# Editing a minibinder against a LuxR family regulator

The target was a LuxR family transcriptional regulator from Paenibacillaceae, and the sequence used may represent one domain of the protein. The binding site was mostly helical, with a hydrophobic patch bordered by loops and charged side chains.

Target sequence: MYVIDLMPLNDVEIQKMSPVIQSFSYRYQFTQRESEILTLIAIFGLTNREIAEHCVIAEKTVKNHVANVMRKLDIRSTRMLLSLLFKHIVSFNETRPATN

Starting minibinder, 89 residues: MSEPKLFFALIFRVVSLGGEDVADILALMTEAYFALKRGEITIEEYEKYLKELEELREKHKNEPPAFKEALEKAIEMSRKLIEELKAKQ

A model of the two together, with the target as the first chain:
């Protein structure tokens, strides 16, 4: 595996994303577990099985949480999930000054 | 940082700096990247998305260094993933 210097994009950069993810979760009324599963899908790209292993729950339970997230967003695919999240990021940034 | 987390962080930075003009294609690219890693699409299908990302780089070559740097790193990660998968064939 070729590793380009990854130090500029560390956990601090992910923490800068946290307010926008929290805002997204509040807007669509996600439970804490739904927000965690959203993060594992959107940021980490995990399969349902990988999420089940991470959370120590049944894969069927993961599928139910994903279905609830999809229903709350009124979408039918994870592609649309990312589309809505990214549009939320743009909207969120338009209402806040840029910070360094 | 895990490779998927890094890719998302790079794309997040590009979206944050590029706004609405880049949001839709970057959402498609992010899902395609993860789909390729999961084996849900082929390398050939992914190369179409990578071409779109490279065209975005050229369209936005006058953007600030932070935008260009993050976008270039995301393109490099995409190429690296393709090379890794071809080596397994």
């Amino acid at each position: 595996m070729y590793v380009i210097d990854l130090m500029p994009l560390n956990d601090v950069e992910i923490q800068k994303m946290s307010p926008v993810i929290q805002s997204f979760s509040y807007r669509y009324q996600f439970t804490q577990r739904e927000s965690e599963i959203l993060t594992l899908i959107a940021i980490f790209g995990l399969t349902n099985r990988e999420i089940a292993e991470h959370c120590v729950i049944a894969e069927k339970t993961v599928k139910n949480h994903v279905a609830n997230v999809m229903r709350k967003l009124d979408i039918r695919s994870t592609r649309m999930l990312l589309s809505l999240l990214f549009k939320h990021i743009v909207s969120f940034n338009e209402t806040r000054p840029a910070t360094n | 940082m895990s490779e998927p987390k890094l890719f998302f962080a790079l794309i997040f930075r590009v979206v944050s700096l590029g706004g609405e003009d880049v949001a839709d294609i970057l959402a498609l690219m992010t899902e395609a990247y993860f789909a390729l890693k999961r084996g849900e699409i082929t390398i050939e299908e992914y190369e179409k998305y990578l071409k779109e990302l490279e065209e975005l780089r050229e369209k936005h070559k006058n953007e600030p260094p932070a935008f260009k740097e993050a976008l270039e790193k995301a393109i490099e990660m995409s190429r690296k993933l393709i090379e890794e998968l071809k080596a397994k064939q």

All structures and binding outcomes described here were predicted by computer, and none was measured in an experiment.

The binder met the site mainly through its first two helices. From helix 1, F8 lay against target M17, A42, I43, L85 and F86, while F12 touched target M17, V20 and I89. From helix 2, L26 and A27 met target F86, T30 met target L82, and F34 covered target I43, F44 and G45.

Each mutant was made from the best design so far, called the template, and compared with it. The starting design was the first template. Edits always refer to binder positions.

## 1. F12M/F34Q

The mutant F12M/F34Q came out far behind in the prediction. In the template, F12 had rested on target M17, V20 and I89, and F34 on target I43, F44 and G45. The mutant could not be placed reliably on the target, so its contacts were unknown. Taking aromatic rings away from both patches probably cost hydrophobic packing, although neither edit could be blamed alone.

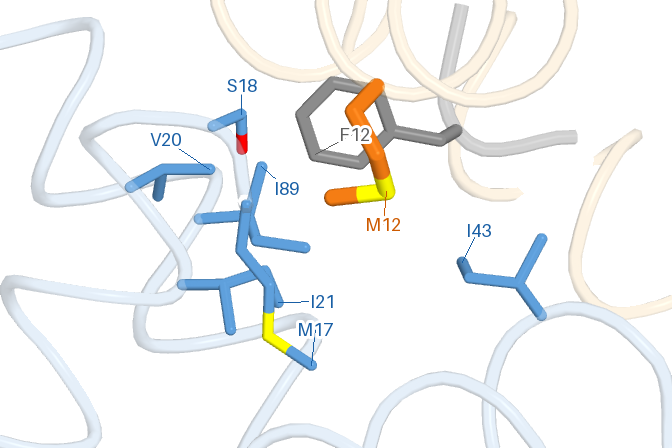
The F12M edit near target M17, V20 and I89, with the old side chain in gray, the new one in orange and target residues in blue. The close-ups each come from a single predicted structure, whose polar contacts are dashed; some don't hold up in repeat predictions, and the text doesn't count them.

## 2. K5A

K5A was predicted to be beneficial, and this mutant became the template. The lysine had formed a salt bridge with target D11 and touched target I14 and F44. Alanine kept only the F44 contact, and the salt bridge between binder D24 and target K87 also disappeared. These losses did not explain the gain. One possibility was that confining a flexible, charged side chain beside a nonpolar surface had cost more than its salt bridge returned.

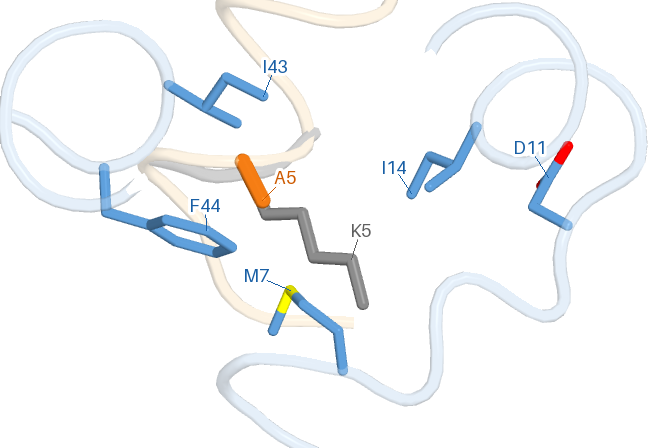
The K5A edit beside target D11, I14 and F44.

## 3. A27L

A27L brought a large predicted loss and was dropped. The alanine had sat against target L82 and F86, whereas the leucine mutant gave no dependable model of the complex. When a side chain as short as alanine already touches the target, there may be little room for more, and leucine probably held the surfaces apart.

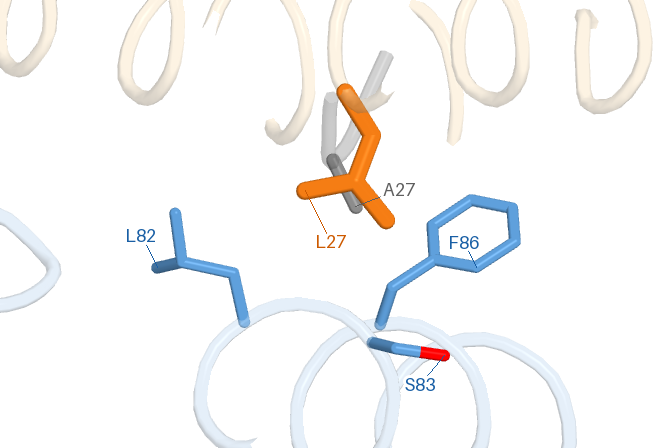
The A27L edit with target L82, S83 and F86.

## 4. L26W

With L26W, the design was a much poorer predicted binder, so the template stayed. L26 had leaned on target F86, and with tryptophan there the binding arrangement became uncertain. Aromatic rings can pack well together, but the broad, rigid indole was probably too large for this space.

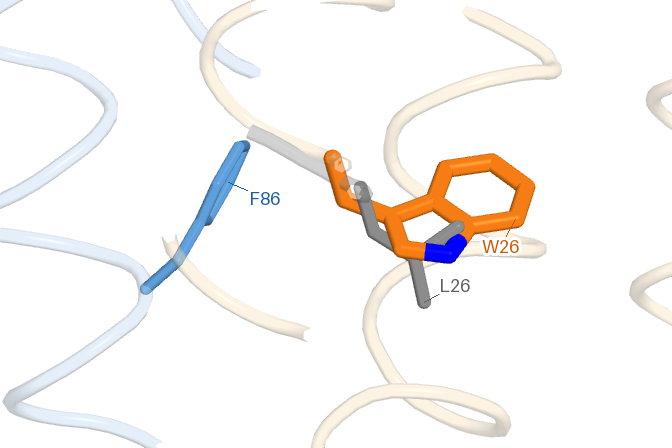
The L26W edit next to target F86.

## 5. F12Y

F12Y was predicted to be neutral and was not kept. Tyrosine preserved the contacts with target M17, V20 and I89 but not with K16. Elsewhere, binder R13 lost its packing against target E13, as did binder V15 against target I89. The shared aromatic ring seemed to do the useful work, with no net benefit from the hydroxyl.

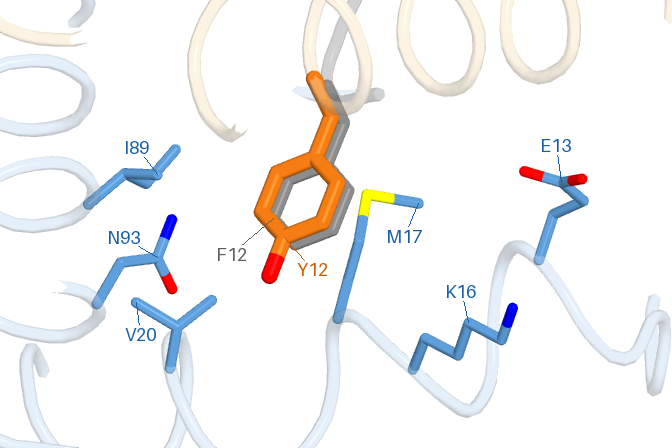
The F12Y edit among target K16, M17, V20 and I89.

## 6. A5E/S78T

A5E/S78T was expected to reduce affinity sharply and was set aside. Glutamate still touched target F44, and position 78, on binder helix 4, made no lasting target contact before or after. Binder F34 lost target I43, while binder A23 gained target F86 and binder D24 gained polar bonds to target S83 and K87. Added contacts thus did not guarantee a better design. A negative charge near target D11 was a plausible cause, though an effect of S78T on the binder's fold could not be excluded.

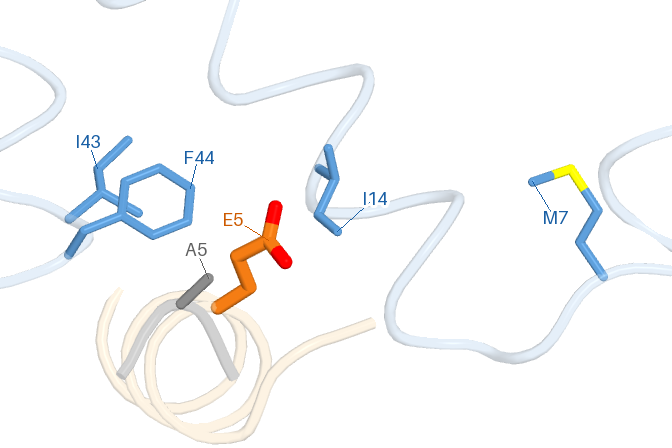
The A5E edit near target I14, I43 and F44.

## 7. I11V/T30R

The prediction put I11V/T30R far behind the template, which was retained. Both original residues had touched target F86, and T30 had also met target L82. No trustworthy bound arrangement emerged for the mutant. Valine may have left a gap, or arginine may have forced bulk and charge onto a hydrophobic surface, but the paired edits could not separate these explanations.

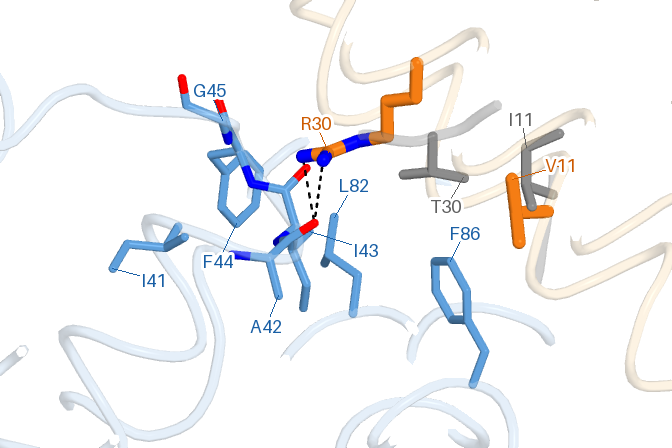
The I11V/T30R edits with target A42, I43, L82 and F86.

## 8. F8I

F8I was predicted to be strongly deleterious, and phenylalanine stayed. Isoleucine still reached target M17, I43 and F86 but lost A42 and L85. Contacts shifted elsewhere too: binder F12, for example, left target K16 and gained target F86. The smaller, branched side chain apparently could not fill the hydrophobic space that the ring had spanned.

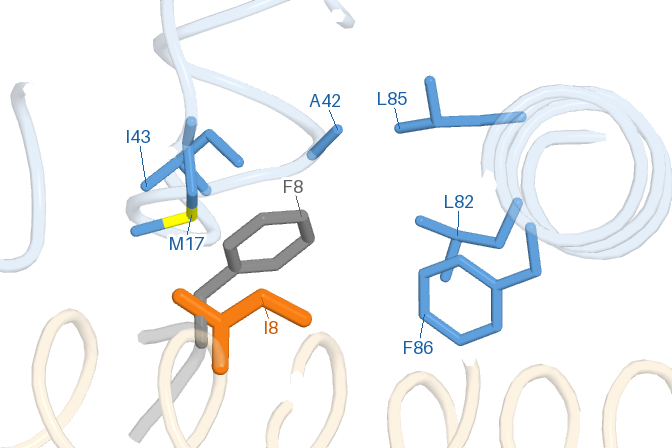
The F8I edit surrounded by target M17, A42, I43, L85 and F86.

## 9. A23V

A23V came out ahead in the prediction and joined K5A in the template. The alanine, on helix 2, had only grazed target F86 and V90, whereas valine settled against target F86 and K87. The gain came even though binder F12 lost target K16 and binder R13 lost its packing and salt bridge with target E13. Unlike position 27, this loosely fitted position seemed to have room for more hydrophobic bulk.

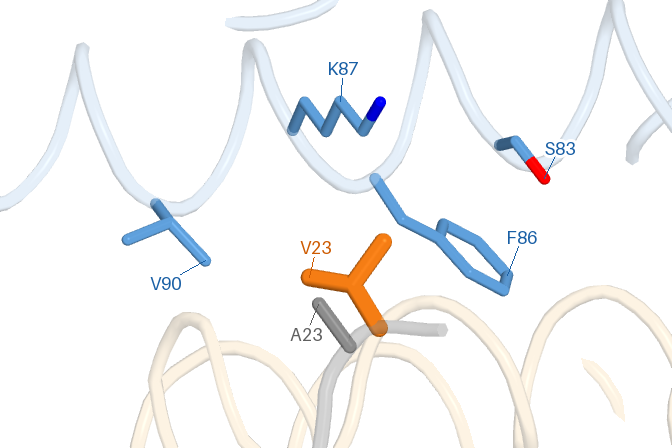
The A23V edit near target F86, K87 and V90.

## 10. E31N

E31N left predicted binding about the same, and the template kept its glutamate. E31 had touched target T78, while asparagine touched target R79 instead. Trading one contact for its neighbor appeared to be an even exchange, suggesting that this template did not depend on a negative charge at position 31.

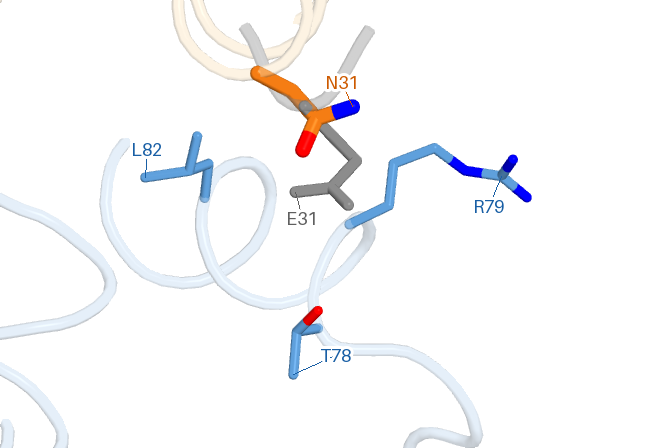
The E31N edit beside target T78, R79 and L82.

## 11. F12L

F12L made a poorer predicted binder and was discarded. In this template, F12 had contacted target V20 and I89; leucine contacted target M17 and I89. Binder V15 also lost target I89, and binder L26 lost target F86. Taken with the neutral tyrosine mutant, this suggested that the reach and flat shape of an aromatic ring mattered here, beyond hydrophobicity alone.

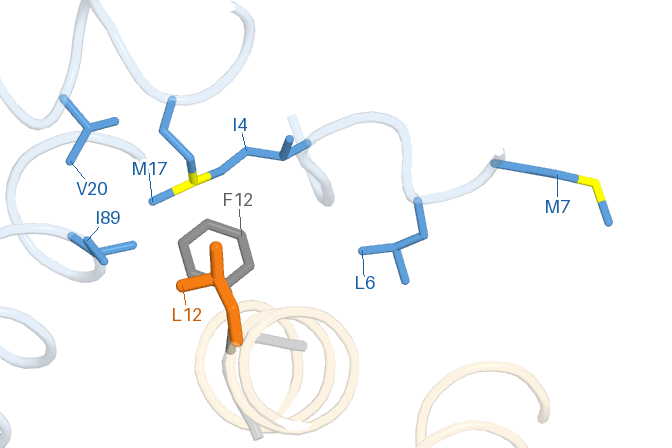
The F12L edit with target M17, V20 and I89.

## 12. L26M/F34L

L26M/F34L finished level with the template in the prediction and was not adopted. Methionine maintained the contact with target F86, perhaps because it could flex where tryptophan could not. L34 retained target G45 but lost I43 and F44. Meanwhile, salt bridges appeared from binder R13 to target E13 and from binder E31 to target R79. The pair was tolerated, although opposing effects might have cancelled.

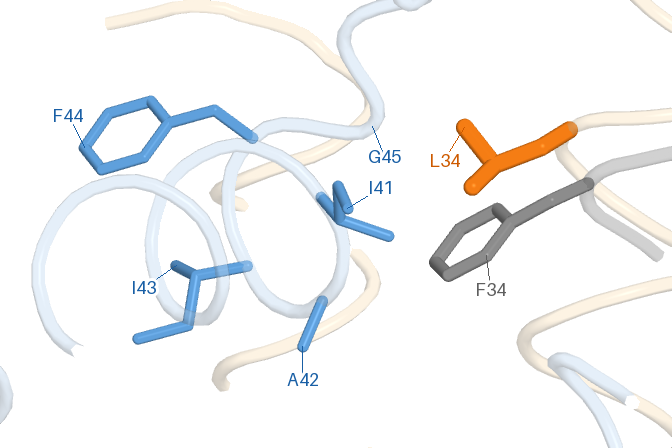
The F34L edit alongside target I43, F44 and G45.

## 13. A5D

A large predicted loss followed A5D, so alanine remained. A5 had rested on target F44, but aspartate only brushed target I43 and F44, and binder F8 lost target L85. This single edit supported the suspicion raised by A5E/S78T. A carboxylate was probably ill suited to a position beside hydrophobic residues and near the acidic target D11.

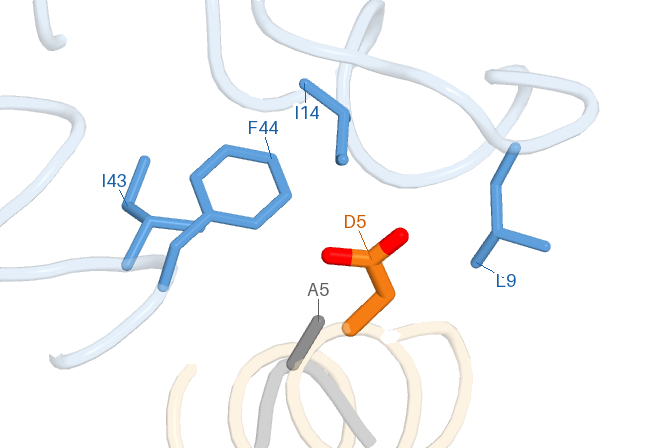
The A5D edit near target L9, I14, I43 and F44.

## 14. D24F/E69Y

D24F/E69Y was expected to reduce affinity and was not carried forward. D24 had been in marginal contact with target S83 and K87, and phenylalanine found no stable partner. Position 69, on binder helix 4, had no persistent target contact with either side chain, while binder R13 regained its salt bridge with target E13. The contacts did not readily explain the loss, though both edits may have left aromatic surface exposed without useful packing.

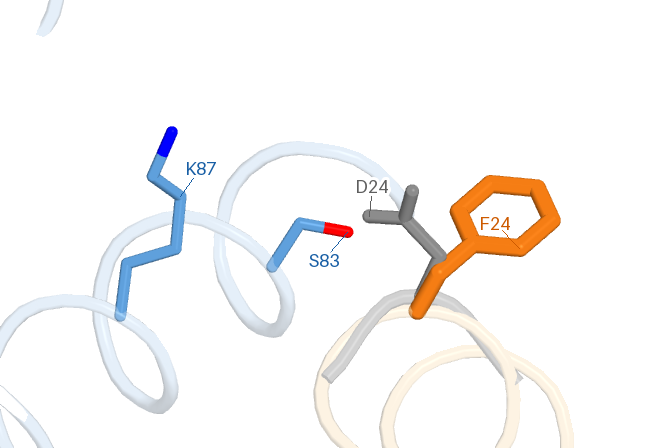
The D24F edit with target S83 and K87.

## 15. D24E/L28G

D24E/L28G produced a predicted gain, and both edits entered the template alongside K5A and A23V. Where aspartate had scarcely reached the target, E24 formed a salt bridge and a backbone hydrogen bond with target R79, plus a hydrogen bond to target S83. L28 had lain against target R79, which glycine hardly touched. Binder E31 gained a hydrogen bond to the backbone of that arginine and left target T78.

Glutamate's extra length may have brought these polar partners within reach, while removing the leucine may have opened space around target R79. Neither edit was tried alone, so the credit belonged to the pair.

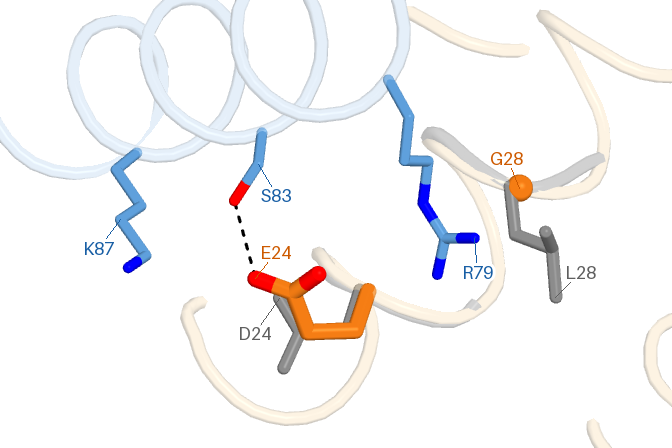
The D24E/L28G edits near target R79, S83 and K87.

## 16. L6E

L6E had little effect on predicted binding, and the template was unchanged. Leucine had made only glancing contact with target L9, and glutamate made no consistent contact. Binder F8 also lost target L85. Position 6 seemed peripheral enough to accept a negative charge, in contrast to its immediate neighbor at position 5.

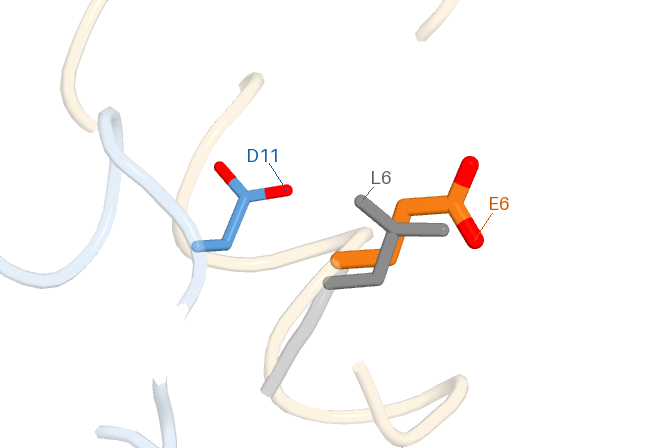
The L6E edit with target D11.

## 17. R13G

The prediction for R13G was neutral, and arginine was retained. R13 had packed against target E13 and formed a salt bridge with it, but had also sat near the positive charge of target K16. Glycine removed both the attraction and the repulsion, which may have roughly balanced. This agreed with A23V, where the same salt bridge had vanished during a predicted gain.

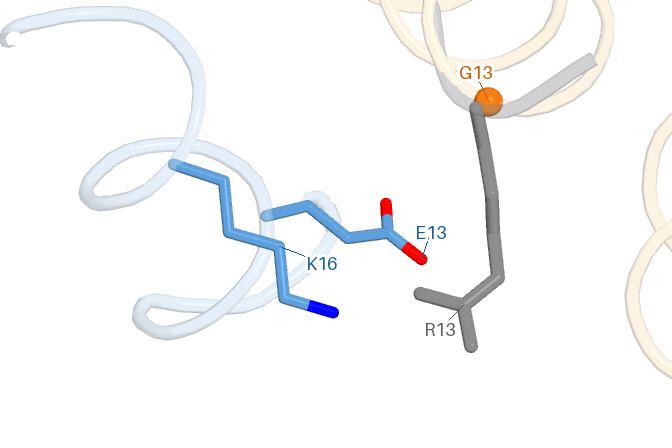
The R13G edit beside target E13 and K16.

## 18. R38E

R38E came out behind in the prediction and was rejected. Arginine had hydrogen-bonded to the backbone of target G45 and touched target T47. Glutamate kept the T47 contact, lost the hydrogen bond and placed its negative charge near target E50. Binder F8 and F34 also lost target L85 and I43, respectively. Charge repulsion and the missing side-chain hydrogen-bond donor were both likely contributors.

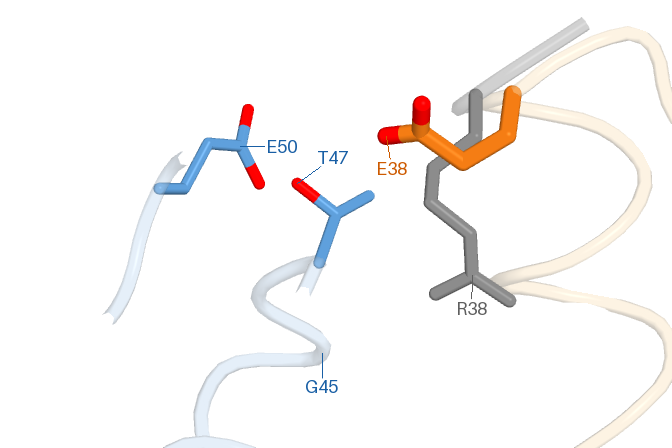
The R38E edit near target G45, T47 and E50.

## 19. R38H

R38H was neither a better nor a poorer predicted binder, so the template stood. Histidine preserved both the hydrogen bond to the target G45 backbone and the contact with target T47, although binder F34 lost target I43. Because histidine is usually uncharged at neutral pH, the result suggested that hydrogen bonding without repelling target E50 mattered more than carrying a positive charge.

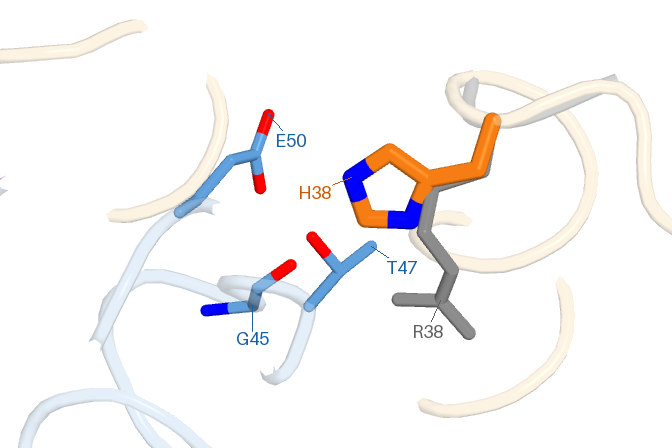
The R38H edit with target G45, T47 and E50.

## The final design

The best design was mutant 15, which carried K5A/A23V/D24E/L28G relative to the start. It was a far better predicted binder than the starting design, and its interface was modelled with confidence.

Final sequence: MSEPALFFALIFRVVSLGGEDVVEILAGMTEAYFALKRGEITIEEYEKYLKELEELREKHKNEPPAFKEALEKAIEMSRKLIEELKAKQ

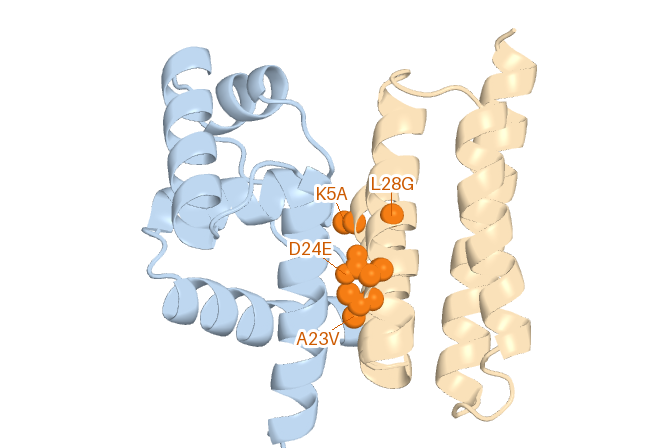
The whole final complex, with the target in pale blue, the binder in pale orange and side chains that differ from the start as orange spheres.

## What this target wanted from a binder

The predictions favored a closely fitted hydrophobic surface around target F86, supplied by binder F8, I11, V15, V23, L26 and A27. Phenylalanine was strongly preferred to isoleucine at position 8, and position 12 did best with an aromatic ring, either phenylalanine or tyrosine, facing target V20 and I89. On helix 2, the preferred size varied by position: valine at 23, alanine at 27 and leucine at 26. Methionine at 26 was tolerated together with leucine at 34, which kept both positions nonpolar.

Around this core, the predictions favored a small, uncharged alanine at position 5 beside target F44, the E24 and G28 pair near target R79 and S83, and a hydrogen-bond donor at position 38 for the target G45 backbone. Binder positions 6, 13 and 31 each tolerated the substitution tried.

The clearest changes to avoid were acidic residues at positions 5 and 38, added bulk at 26 and 27, and loss of the rings at 8 and 12. Glutamine at 34, arginine at 30 and phenylalanine at 24 were also suspect, although each appeared only alongside another edit.